# Designing a minibinder against a HAMP domain-containing protein

The surface this binder covers is a mostly helical face of a HAMP domain-containing protein from Actinomycetes, where greasy side chains lie among scattered polar and charged ones.

Target sequence: MVERAGTAKRARSTRAAGGDPELDLRQLLAGLTAVRDGDFGTRLPEDGDGLLTEIATVFNGMVDQLSLFTSEVTRVAREVGTEGQLGGQAEVPGVSGTWKDLTDSVNAMAG

Starting binder, 79 residues: SSRELRKLAFRLAAATALAIAQETLSGSVDPDELREIRADLDEAAELISRIEDPETRERKQRGLETFRRYYDRLVAAAQ

Nothing here is measured in a lab; structures and outcomes alike are computed. Each step makes one or more replacements in the best binder so far, called the template, and is compared with it.

## F10L+Q22A+T66D

Would you keep this variant or drop it? Drop it; predicted binding suffers.

It shrinks two side chains on binder helix 1 and adds a charge on helix 3. Neither it nor the starting design has a reliable pose, so contacts cannot explain the decline.

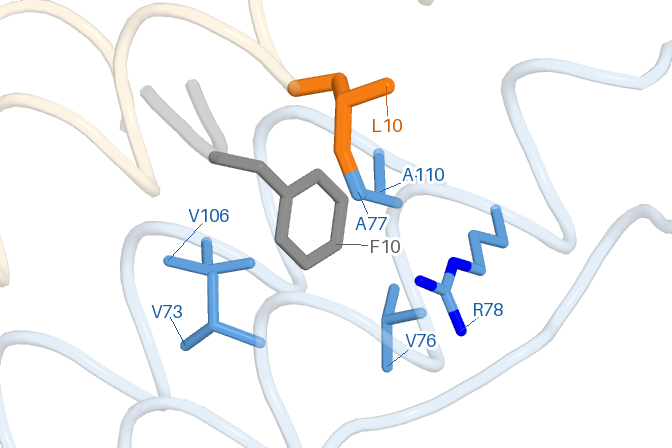
F10L near target Val73, Val76 and Ala77, with the old side chain gray, the new one orange and target residues blue. Throughout, dashed lines are the polar contacts of just the one model drawn; only those that persist from model to model count as bonds in the text.

## R59Y

True or false: R59Y would boost affinity. False; predicted affinity stays level.

Trading a positive charge for an aromatic ring on binder helix 3 leaves the pose uncertain. The template stands.

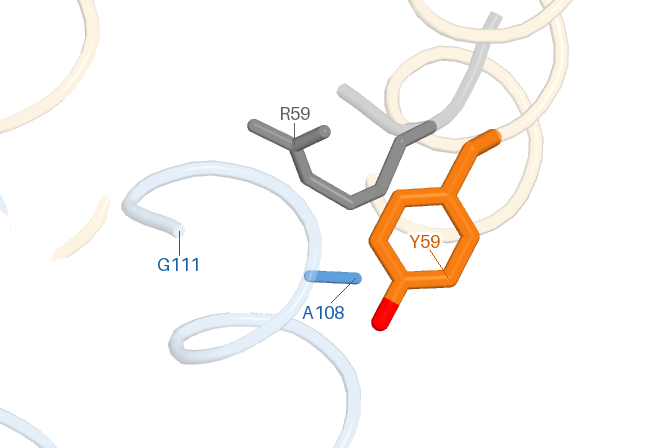
R59Y with target Ala108 and Gly111.

## R6A

How would binding shift with R6A? It would probably strengthen.

A credible pose now appears, with Ala6 of binder helix 1 against target Ala110. The long, charged arginine may have kept the helix from settling on this nonpolar spot. R6A enters the template.

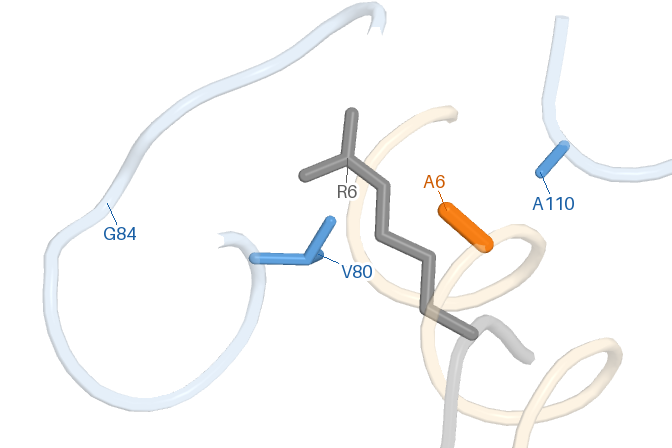
R6A with target Val80, Gly84 and Ala110.

## R3K+F10E+F67M

Would R3K+F10E+F67M be worth keeping? No, predicted binding declines sharply.

In the template, binder Arg3 hydrogen-bonds to the backbone of target Val80. Binder Phe10 rests on target Val73, Val76, Ala77, Val106 and Ala110, while Phe67, on helix 3, covers target Leu102, Ser105, Val106 and Met109. The variant has no dependable pose. Placing glutamate's charge in a greasy patch is a likely cause, though it is not tested alone.

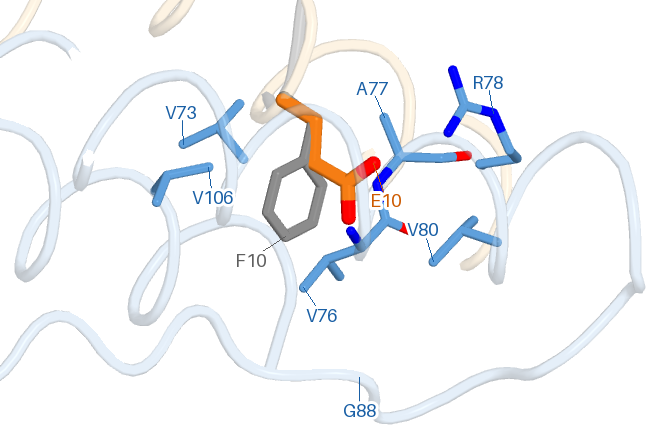
F10E, laid onto the template's pose, with target Val73, Val76, Ala77 and Val106.

## R3I+A13M

How would R3I+A13M change engagement with the target? It weakens the modelled engagement.

The pose becomes uncertain. Isoleucine's side chain cannot supply the hydrogen bond of binder Arg3, and methionine may crowd the spot where Ala13 of helix 1 meets target Phe69, Val73 and Val106. Either could be responsible.

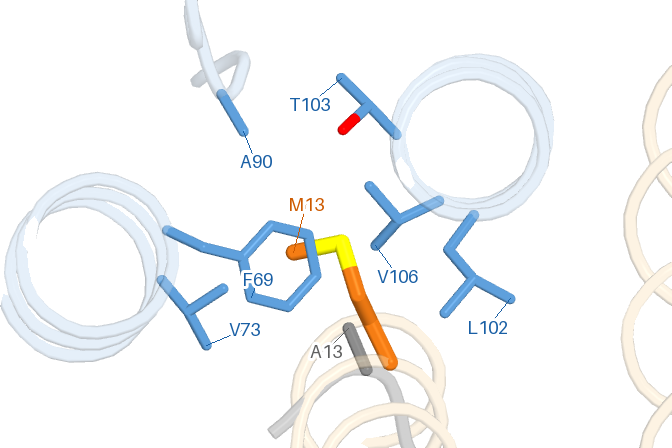
A13M with target Phe69, Val73 and Val106.

## I20V+R59I

Is I20V+R59I harmful or helpful? Neither, the prediction suggests.

On binder helix 1, Ile20 only grazes target Thr98, Trp99 and Leu102, whereas valine sits against Thr98. Binder Ile59 meets target Ala108 more firmly than arginine does, and binder Lys60 gains a hydrogen bond to that alanine's backbone. These gains bring no net benefit, so the template stays.

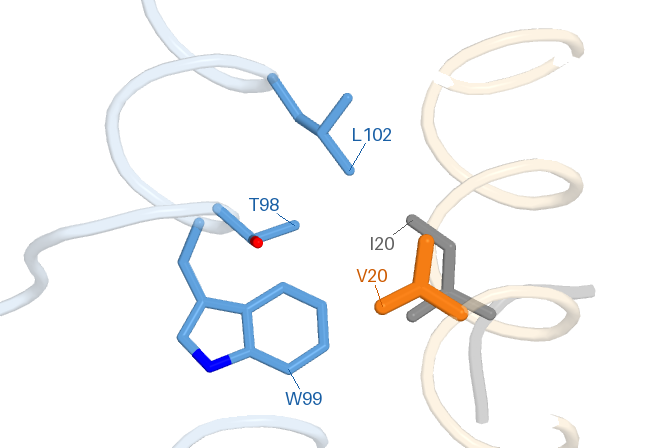
I20V with target Thr98, Trp99 and Leu102.

## K60E+Y70F

Would you keep K60E+Y70F or drop it? Drop it; predicted binding suffers badly.

Both positions lie on binder helix 3. Lys60 leans on target Met109 and hydrogen-bonds to its backbone, while Tyr70 lies against target Leu102 and hydrogen-bonds to target Thr98 and Asp101. Reversing the charge and removing the hydroxyl takes away both side-chain donors, which may explain why no reliable pose remains.

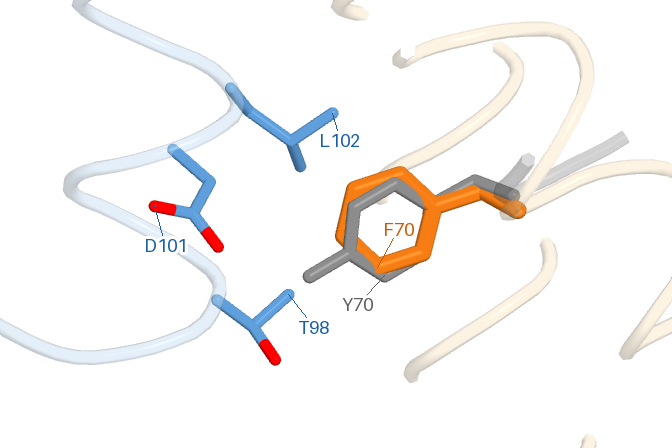
Y70F with target Thr98, Asp101 and Leu102.

## A14L+E23V+L25V

True or false: A14L+E23V+L25V would boost affinity. True, predicted affinity goes up.

All three lie on binder helix 1. Ala14 only brushes target Val73, whereas leucine reaches both Val73 and Thr70. Binder Val25 keeps leucine's contacts with target Leu32 and Val35 but trades Met62 for Arg36. Position 23 has no lasting contact either way.

Elsewhere, binder Phe10 gains target Val80 and binder Ala21 gains target Phe40, while binder Lys7, Ala13 and Ala17 each lose a contact. Better filling by Leu14 is plausible, but the credit is shared, and all three join the template.

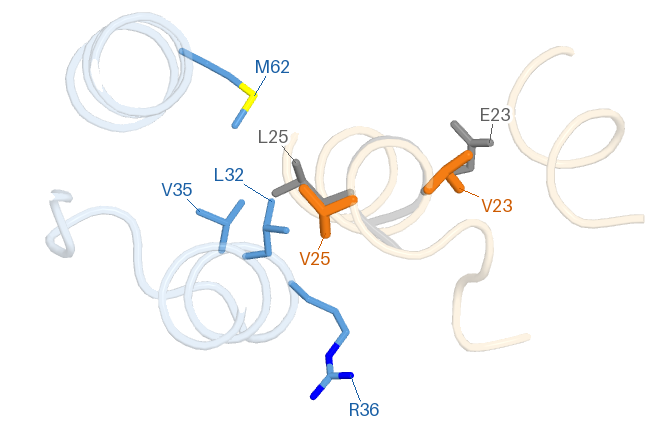
L25V and E23V with target Leu32, Val35, Arg36 and Met62.

## L5P+F67M

How would binding shift with L5P+F67M? It would likely weaken.

Proline loses binder Leu5's faint touch on target Met109 and may distort helix 1. Binder Met67 keeps only target Ser105 from phenylalanine's patch. Binder Ala21 and Ser26 also lose contact with target Phe40 and Arg36, respectively, and binder Tyr70 loses its bond to target Thr98, suggesting a widespread disturbance.

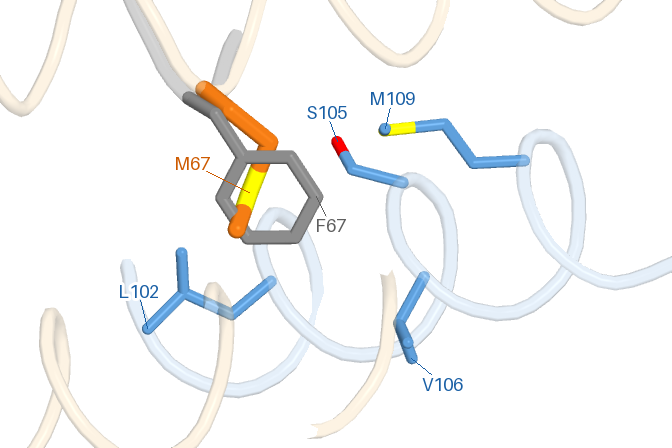
F67M with target Leu102, Ser105, Val106 and Met109.

## A13H+G63S

Would A13H+G63S be worth adopting? No, predicted binding falls steeply.

Binder Ala13 nestles against target Phe69 and Val106, and Gly63 of helix 3 skims target Ser105, Ala108 and Met109. With larger, polar side chains at both, the pose is no longer reliable, perhaps because the helices cannot approach closely.

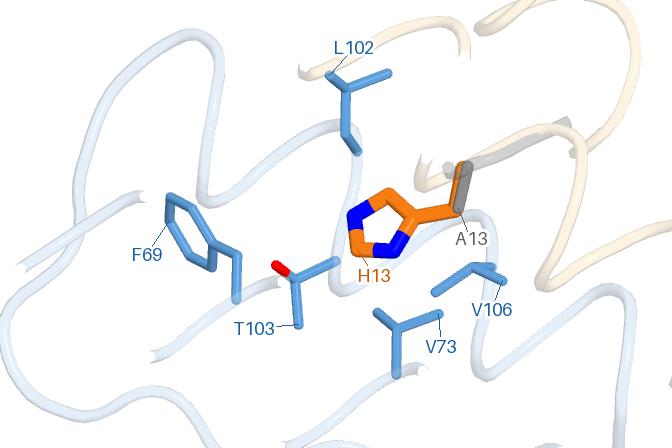
A13H with target Phe69, Val73 and Val106.

## L18F+F67M

How would L18F+F67M change engagement? It leaves the modelled engagement about unchanged.

On binder helix 1, Leu18 hardly reaches the target, whereas phenylalanine rests on target Asp37 and Gly38. Binder Met67 this time holds target Ser105, Val106 and Met109, missing only Leu102, though binder Phe10, Arg59 and Tyr70 each lose an interaction. Methionine thus seems tolerable here, unless Phe18 masks its cost. The template is retained.

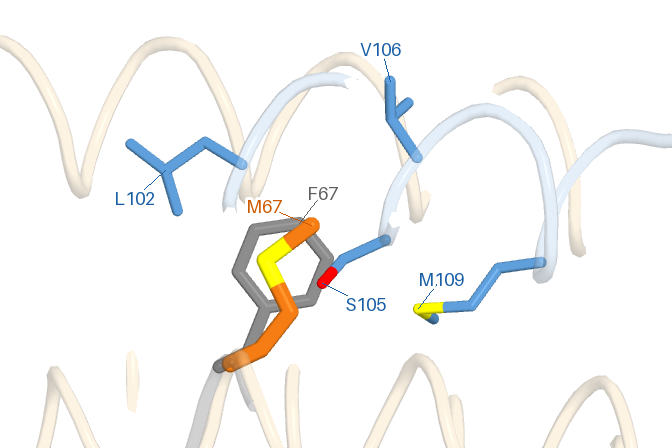
F67M with target Leu102, Ser105, Val106 and Met109.

## A6V+Q22Y

Is A6V+Q22Y harmful or helpful? Harmful, going by the prediction.

Binder Val6 adds target Val80 to alanine's contact with Ala110, and Tyr22 on helix 1 lies against target Arg36 as glutamine does. However, binder Phe10 loses target Ala77 and Val80, and binder Ala21 loses target Phe40. Added bulk at either position may prop the helix away.

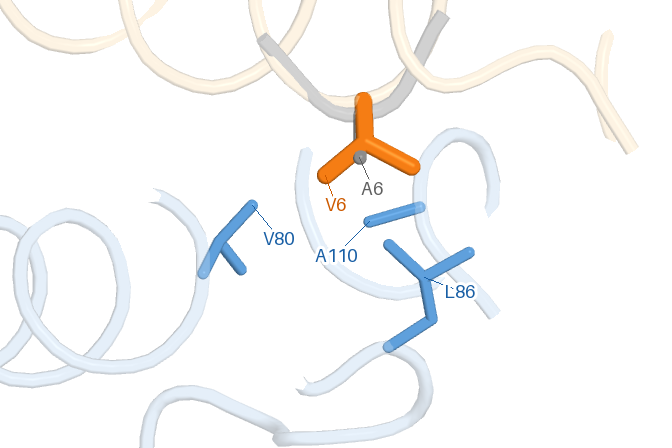
A6V with target Val80, Leu86 and Ala110.

## F10Q+L18K+F67Y

Would you keep F10Q+L18K+F67Y or drop it? Drop it; binding is expected to suffer.

Of binder Phe10's broad patch, polar glutamine retains only target Ala77. Binder Lys18 makes no stable contact, and binder Tyr67 keeps phenylalanine's partners except target Val106. Binder Ala9 and Ala13 also lose Val106. Uncovering this greasy surface probably outweighs the new contacts of binder Ala13 with target Val73 and binder Ile20 with target Trp99.

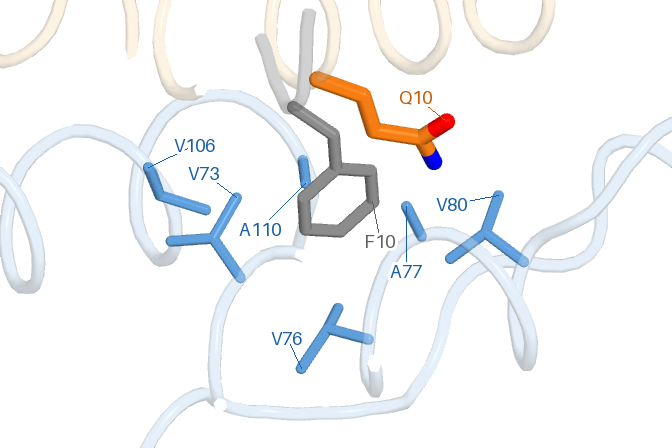
F10Q with target Val73, Val76, Ala77, Val80, Val106 and Ala110.

## R59I+A78S

True or false: R59I+A78S would boost affinity. True, predicted affinity rises greatly.

On binder helix 3, Ile59 touches target Ala108 just as arginine does, and position 78 has no steady partner before or after. The gains appear on helix 1, where Ala13 regains target Val73, and Ala17 and Ile20 meet target Trp99. Local contacts do not explain so large an effect, and R59I brought no gain alongside I20V, so neither replacement earns sole credit. Both go into the template.

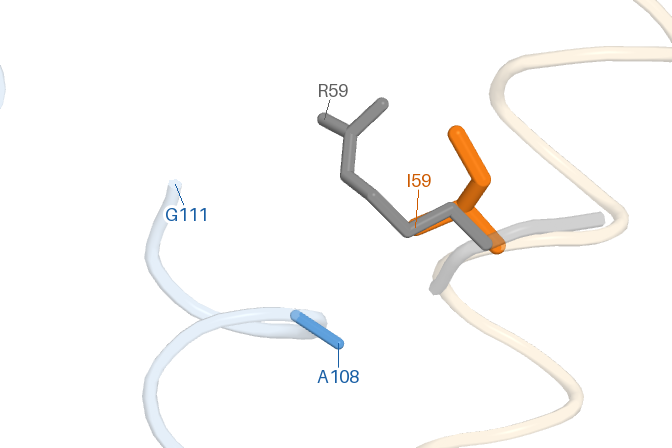
R59I with target Ala108 and Gly111.

## A13I+L64E

How would binding shift with A13I+L64E? It would likely weaken a great deal.

In the template, binder Ala13 fits against target Phe69 and Val73, and Leu64 of helix 3 against target Met109. The variant has no trustworthy pose. Branched isoleucine may be too large, and charged glutamate is a poor partner for methionine.

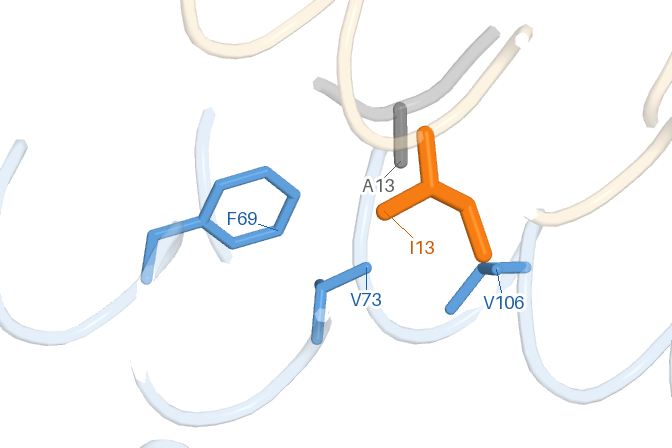
A13I, laid onto the template's pose, with target Phe69, Val73 and Val106.

## K7L+L8V

Would K7L+L8V be worth keeping? Yes, predicted binding improves.

On binder helix 1, Lys7 has no steady partner, whereas leucine settles on target Val80, a natural hydrophobic match. Position 8 stays out of contact. Binder Arg3 gains a hydrogen bond to the backbone of target Gly81, and binder Ser26 and the backbone of Ser28 gain bonds to target Arg36. Binder Ala13 loses target Val73, and binder Thr66 loses target Asp101. Leu7 is the likelier contributor, but it is not isolated, and both replacements are kept.

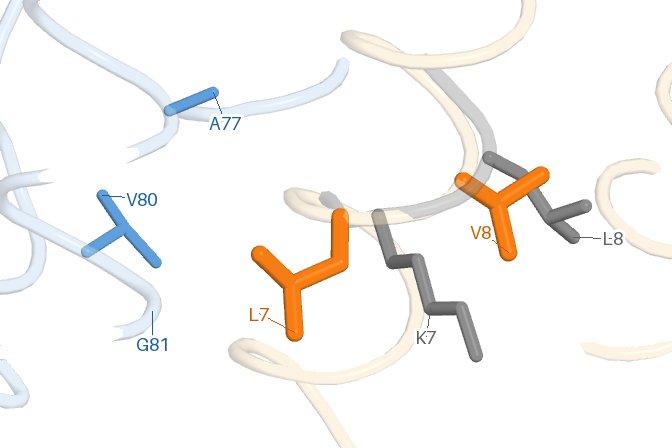
K7L and L8V with target Ala77, Val80 and Gly81.

## The resulting binder

The best design carries R6A+K7L+L8V+A14L+E23V+L25V+R59I+A78S. It has a confidently modelled interface and is predicted to bind far better than the start.

Final sequence: SSRELALVAFRLALATALAIAQVTVSGSVDPDELREIRADLDEAAELISRIEDPETREIKQRGLETFRRYYDRLVAASQ

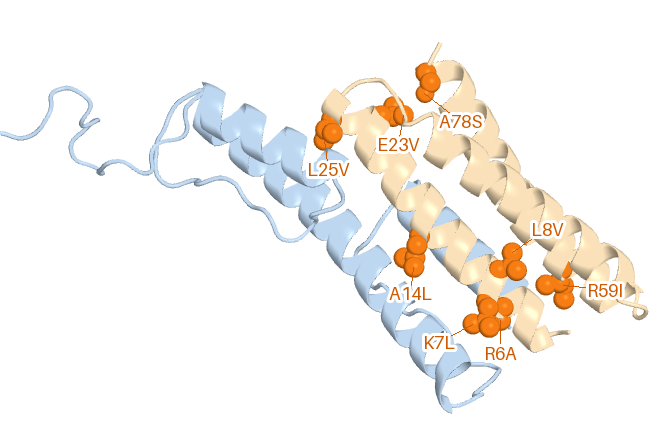
The final complex, with the target pale blue, the binder pale orange and side chains that differ from the start as orange spheres.

## What this target wants

The predictions favor a hydrophobic core supplied by binder helices 1 and 3. Phe10 covers the target patch around Val73, Val80 and Val106, flanked by binder Leu7 and Leu14. Binder Phe67 and Leu64 cover target Met109, with methionine a possible substitute at 67. Farther along, binder Ile20 meets target Trp99, and binder Val25 meets target Leu32 and Val35.

They favor small side chains at binder positions 6 and 13. R6A is the only gain traced to a single replacement, and every variant enlarging Ala13 fares worse, though always with another change present.

Around the rim, they favor hydrogen bonders: binder Arg3 and Lys60 to the target backbone, binder Tyr70 to target Asp101, and binder Gln22 and Ser26 to target Arg36.

With the caution that these changes come in combinations, the predictions argue against polar or charged residues at binder positions 10 and 64, added bulk at 6 or 13, proline within helix 1, and stripping the rim of its hydrogen-bond donors.